A minibinder against an Omnitrophica pyrophosphokinase

The binder covered one face of a helix, a loop leading into it and the end of a second helix on 2-amino-4-hydroxy-6-hydroxymethyldihydropteridine pyrophosphokinase from an Omnitrophica bacterium. This surface consisted of small and nonpolar side chains bordered by charged and polar ones. All structures and binding outcomes here were computer predictions, not measurements.

Target sequence: MAIVYIGIGSNVGDREAHIERALAELTESGITIRKQASVIETDPVGGPPQGRYLNSVCEAETELSPRALLAVLKNIEQAVGRSETVRNGPREIDLDILLYDEVVLESSDLIIPHPRMLDREFVMRPLREIAPQVAERITGASD

Starting binder, 78 residues: PPPPIKEIFEKLDEIASPEELEELMKIYSKLRKYVKAVLREMRDEGIIDDERQKEIMREKMREFLRIMLDLERREKEQ

Predicted complex (target, then binder):
Amino acid sequence: MAIVYIGIGSNVGDREAHIERALAELTESGITIRKQASVIETDPVGGPPQGRYLNSVCEAETELSPRALLAVLKNIEQAVGRSETVRNGPREIDLDILLYDEVVLESSDLIIPHPRMLDREFVMRPLREIAPQVAERITGASD
Amino acid sequence: PPPPIKEIFEKLDEIASPEELEELMKIYSKLRKYVKAVLREMRDEGIIDDERQKEIMREKMREFLRIMLDLERREKEQ
Repeated sequence: MAIVYIGIGSNVGDREAHIERALAELTESGITIRKQASVIETDPVGGPPQGRYLNSVCEAETELSPRALLAVLKNIEQAVGRSETVRNGPREIDLDILLYDEVVLESSDLIIPHPRMLDREFVMRPLREIAPQVAERITGASD
Repeated sequence: PPPPIKEIFEKLDEIASPEELEELMKIYSKLRKYVKAVLREMRDEGIIDDERQKEIMREKMREFLRIMLDLERREKEQ
């Protein structure tokens, strides 16, 4: 079993319902949610004018590999979302792999730790809430 | 002894394209949902306990992944 941290965001439609549906789909795919941070509301970063995000982070357990986990997350994003949007535009759901145990992975389509997580307070604040020691570790590693 | 699920995924990661893995994981998730529903019914009827349920789930998912790995290998060897 690997311990993973997944970033969750929604800024279109019933944002809470989209997050709840995504969490349910994760569980159905064999990803056991251990902790979920309080949902926070944030302004969008970049992109066209759009509504505010709801953001959270969850800590989960899985037997999936990093690439299989990415595949599951992409499948859930498609199942919850109904349309393509412009880059950084409104999303029914966004799911990101933040951390996968202490793995460092750099490929063309998957980078772990997530390359922008340290610059994103909408990620780091929820992460500190549920896993303060992990947040300290990843912040210290960047030093 | 049969290989752990982690090793099967590592081998699948080496040979499956991102698109193939996305399709495999759609099937994996659906199969897991179906198997979970059957095992829950058996547990609720007292046929199996929680530990046996976890064991059977793991074994069924491993069997599926081994079959999928074998099929991917045959297809790549053409």

The binder met the target mainly through its first two helices. Each design was made from, and compared with, the best one so far, called the working design.

Design 1. The mutations Phe9→Met, Leu21→Phe and Met25→Asp together caused a large loss in predicted affinity. All three original side chains had touched target Ala68, and Met25 had also covered Leu64, Ala71 and Val72. The variant had no reliable bound arrangement. Burying an aspartate on this nonpolar patch would be costly, but no single mutation could be blamed.

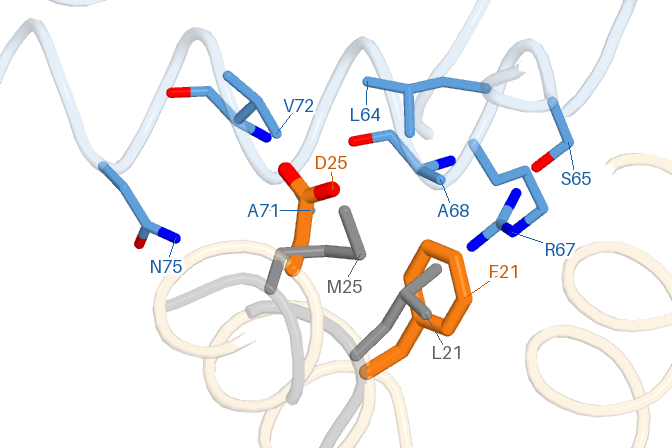
Met25→Asp and Leu21→Phe, overlaid on the earlier pose near target Ala68 and Val72, with old side chains gray, new ones orange and target residues blue. Each close-up shows one of several predicted models, with close polar atoms joined by dashes; a bond that most other predictions lack is treated as absent in the text.

Design 2. Relative to the working design, Phe9→Ile made a poorer predicted binder. In the first helix, Phe9 had spanned target Glu63, Leu64, Ser65 and Ala68, whereas isoleucine reached only Leu64 and Ser65. The smaller, branched side chain apparently could not replace the ring's broad surface.

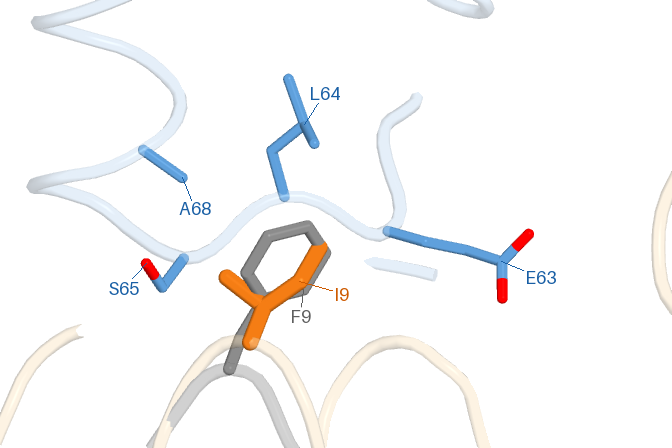
Phe9→Ile beside target Glu63, Leu64, Ser65 and Ala68.

Design 3. The Leu21→Lys variant seemed, in the model, to bind far less strongly. Leu21, in the second helix, had rested against target Arg67 and Ala68; with lysine, the binder's placement became uncertain. A positive charge next to the arginine was likely a poor substitute for compact nonpolar packing.

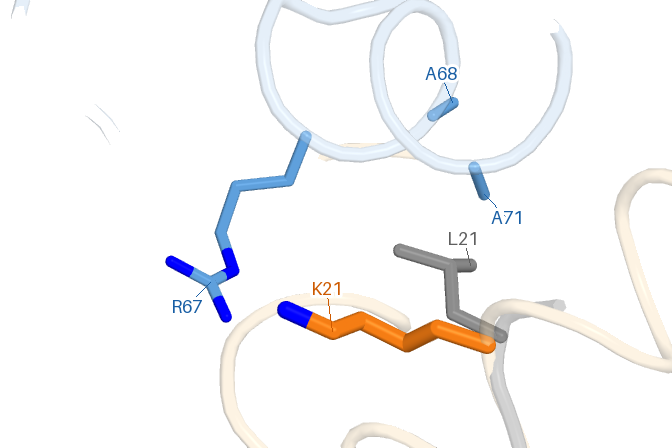
Leu21→Lys, overlaid on the earlier pose near target Arg67 and Ala68.

Design 4. Leu21→Trp registered a steep fall in predicted affinity. Tryptophan still touched target Arg67 and Ala68, and binder Lys6 gained contacts with Glu63, Ser65 and Tyr100. However, binder Asp13 lost its hydrogen bond to Ser65, and binder Glu22 lost both its packing on Ala71 and its backbone hydrogen bond to Asn75. The bulky ring may have shifted the binder out of position.

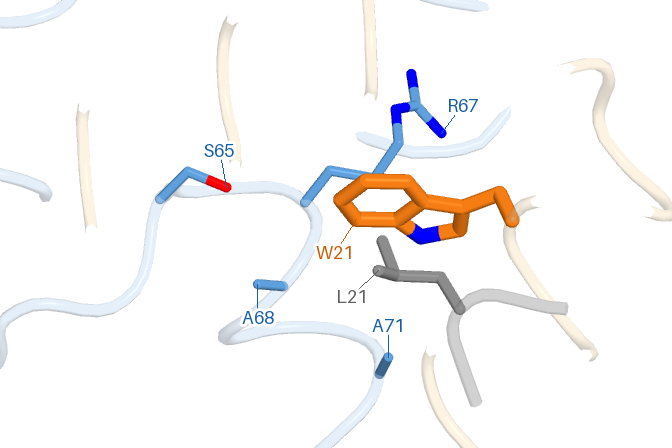
Leu21→Trp beside target Ser65, Arg67, Ala68 and Ala71.

Design 5. When the binder took on Lys33→Arg, the computed result was a large loss of binding. Lys33, farther along the second helix, had lain against target Glu28, and the variant could not be placed with confidence. Arginine preserved the charge, and the contacts did not explain the loss.

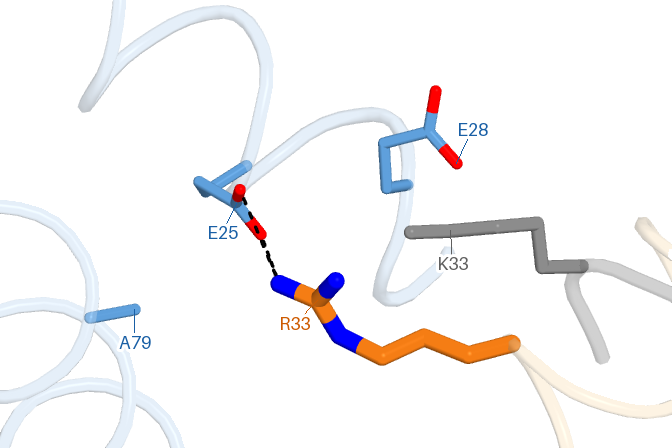
Lys33→Arg near target Glu25 and Glu28.

Design 6. Combining Phe9→Arg, Leu21→Phe and Lys33→Thr was predicted to lower affinity sharply. No dependable complex emerged to replace the original packing on the target's Glu63–Ser65 loop, Arg67, Ala68 and Glu28. All three positions had been sensitive individually, so any of these mutations could have contributed.

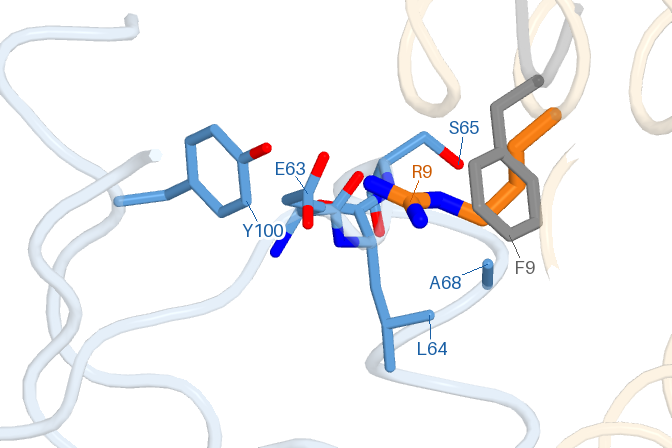
Phe9→Arg, overlaid on the earlier pose near target Glu63, Leu64, Ser65 and Ala68.

Design 7. Compared with the working design, Ile5→Phe, Phe9→Met and Tyr28→Met produced a much poorer predicted binder. All three original residues had met the same target loop, Ile5 at Glu63, Tyr28 at Leu64 and Phe9 at both. The binding mode was now unresolved, suggesting that nonpolar character alone was insufficient, although the individual effects could not be separated.

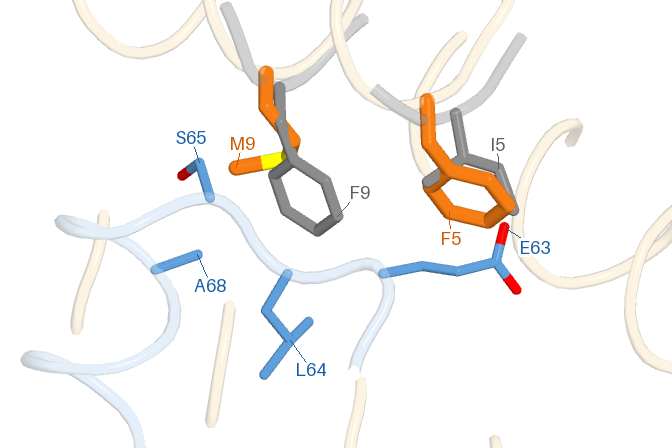
Phe9→Met and Ile5→Phe, overlaid on the earlier pose near target Glu63 and Leu64.

Design 8. The Met25→Gln variant appeared to bind much more weakly in the prediction. Met25 had lain across target Leu64, Ala68, Ala71 and Val72, and without it no convincing interface formed. Glutamine is similar in length, so the probable cause was a polar amide on side chains that offered no hydrogen-bond partner.

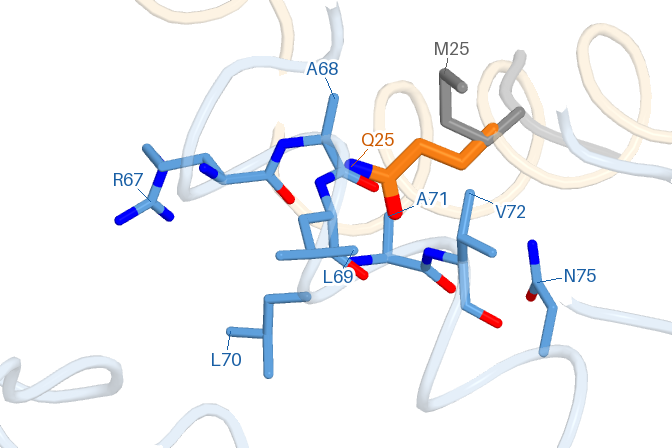
Met25→Gln, overlaid on the earlier pose near target Ala68, Ala71 and Val72.

Design 9. Ile5→Ala sent predicted affinity far down. Ile5 had touched only target Glu63, yet the variant had no well-defined position on the target. That one contact hardly explained the effect; isoleucine may also have supported the packing of the binder's own helices.

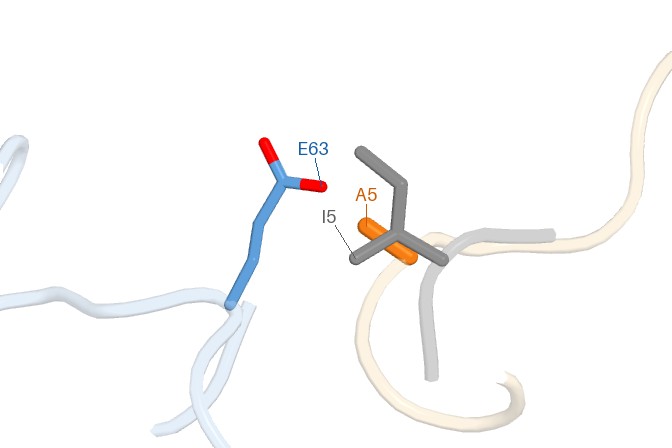
Ile5→Ala beside target Glu63.

Design 10. With Lys26→Glu, the modelled result was a severe loss of binding. Lys26, in the second helix, had packed against target Asn75, and the variant was not reliably docked. Charge reversal or the shorter side chain may have mattered, but there had been no salt bridge here to break.

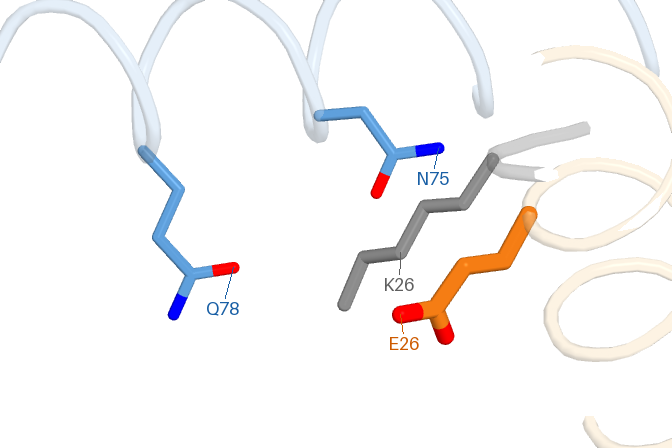
Lys26→Glu near target Asn75 and Gln78.

Design 11. Ser29→Ala brought a large drop in computed affinity. Binder Ser29 had packed against and hydrogen-bonded to the target's own Ser29, and the alanine variant yielded no trustworthy complex. Since only a hydroxyl was removed, that hydrogen bond may have helped to anchor the helix.

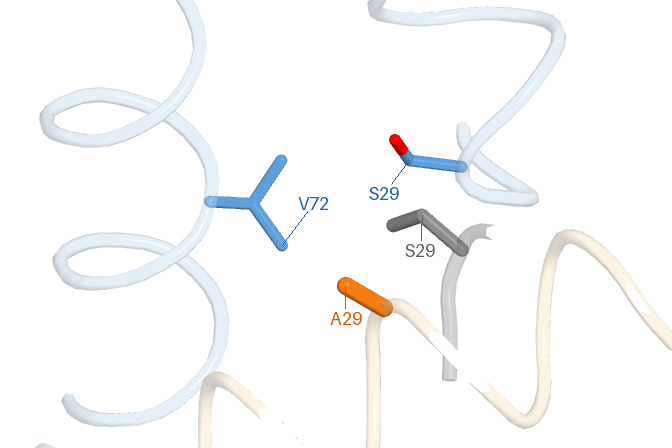
Binder Ser29→Ala, overlaid on the earlier pose near target Ser29 and Val72.

Design 12. Against the working design, Ile5→Arg, Phe9→Tyr and Lys33→Leu gave a far weaker predicted binder. The original residues had touched both ends of the site, around target Glu63 and at Glu28. Arginine could in principle have paired with Glu63, but the interface was too uncertain to show this or to apportion the loss.

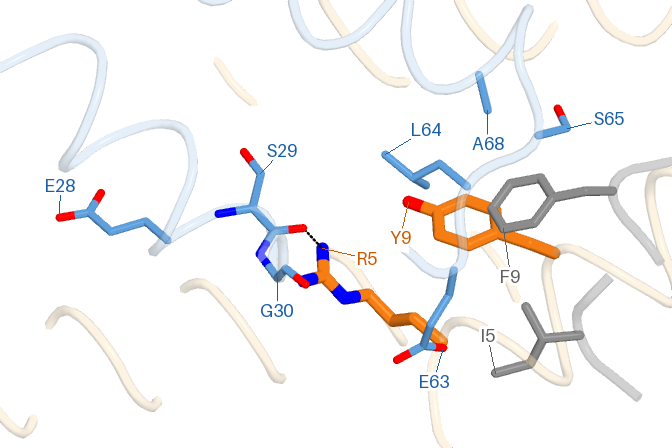
Phe9→Tyr and Ile5→Arg, with target Glu28, Glu63, Leu64, Ser65 and Ala68.

Design 13. The Glu22→Ile variant seemed to bind more strongly in the model. Like glutamate, isoleucine packed on target Ala71 from the second helix and made a backbone hydrogen bond to Asn75. With the partners unchanged, the gain plausibly came from covering alanine with a nonpolar side chain instead of a charged one. This became the working design.

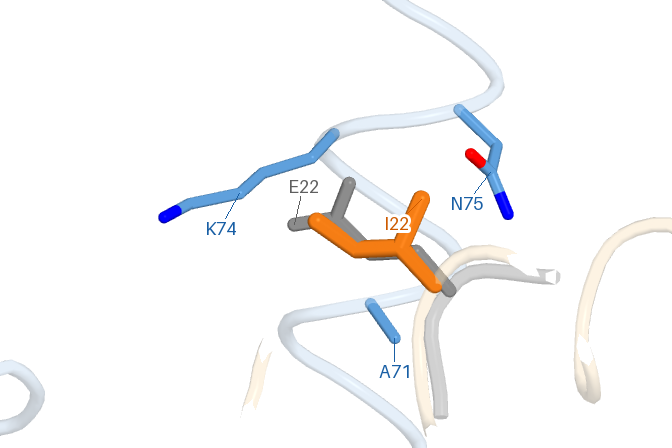
Glu22→Ile beside target Ala71, Lys74 and Asn75.

Design 14. Ile22→Met left predicted affinity about level. Methionine kept the contact with target Ala71 and the backbone hydrogen bond, and added packing on Lys74 and Asn75. The longer reach brought no evident benefit, perhaps because covering Ala71 mattered most. The working design retained Ile22.

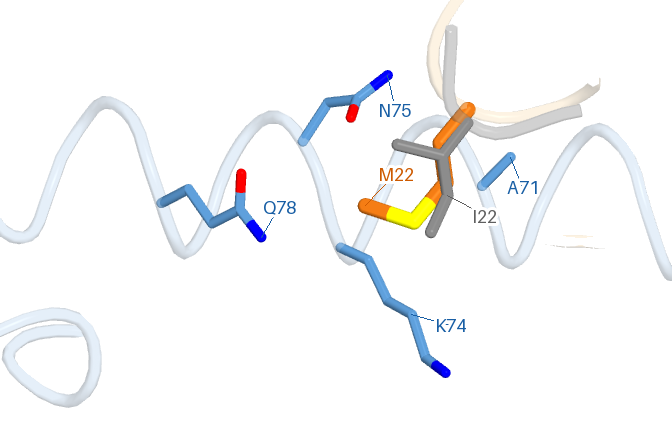
Ile22→Met beside target Ala71, Lys74, Asn75 and Gln78.

Design 15. On taking Ile22→Asp, the binder suffered a large computed loss of binding. Aspartate formed a salt bridge with target Lys74 but gave up the Ala71 packing and the backbone bond to Asn75. Binder Phe9 also lost contact with Glu63, and Met25 with Leu64. The ion pair apparently did not repay the lost packing, and Ile22 stayed.

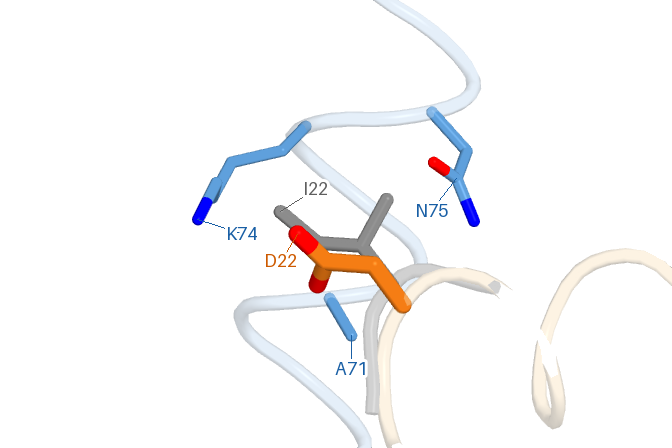
Ile22→Asp beside target Ala71, Lys74 and Asn75.

Design 16. Lys11→Gln, Ile22→Met and Arg32→His together gave a gain in predicted affinity. Position 11, in the first helix, had no persistent target contact before or after, and Met22 again reached Lys74 and Asn75. His32, in the second helix, kept arginine's packing on target Ser29 and Gly30, and added packing on Glu28 and a hydrogen bond to its backbone. Binder Ser29 also regained its packing on target Ser29. Because Met22 alone had been neutral, His32 was a plausible source of the gain, but it was never tested separately. All three mutations were kept.

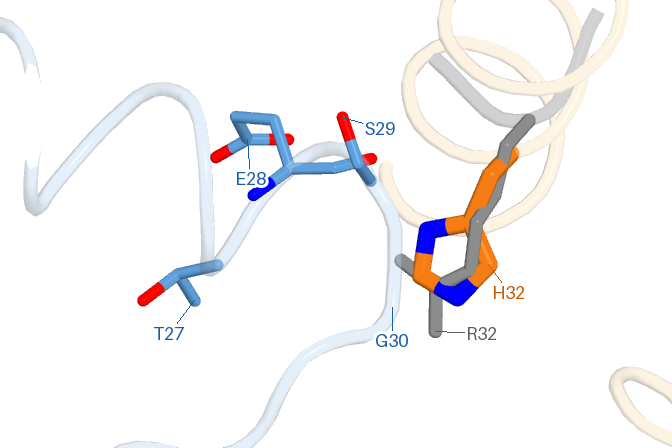
Arg32→His beside target Thr27, Glu28, Ser29 and Gly30.

Design 16 was the best overall and was predicted to bind better than the starting design, with a confidently modelled interface. It differed from the start by Lys11→Gln, Glu22→Met and Arg32→His.

Final binder: PPPPIKEIFEQLDEIASPEELMELMKIYSKLHKYVKAVLREMRDEGIIDDERQKEIMREKMREFLRIMLDLERREKEQ

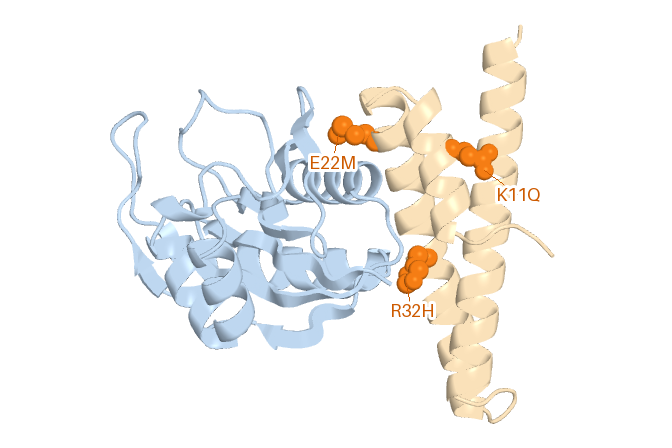
The final complex, with the target pale blue, the binder pale orange and side chains that differ from the start as orange spheres.

The predictions favored a close-fitting nonpolar center over target Leu64, Ala68, Ala71 and Val72. On the binder, this meant a broad phenylalanine at position 9, a compact leucine at 21, methionine at 25, and isoleucine or methionine at 22. Around that center, they favored keeping Ile5 against target Glu63, Lys26 against Asn75, Lys33 against Glu28 and the hydroxyl of Ser29 against target Ser29. Histidine at 32 suited the Glu28–Gly30 edge, though it was only tested with other mutations. Binder Asp13 bonded to Ser65, Tyr28 packed on Leu64 and Lys36 paired with Glu28, but none was tested alone.

The predictions disfavored charge or extra bulk at 21, polar side chains at 25, smaller side chains at 5 and 9, and acids at 22, even one that formed a salt bridge. Additional contacts appeared to be of little use when they came at the expense of the central packing or the existing hydrogen bonds.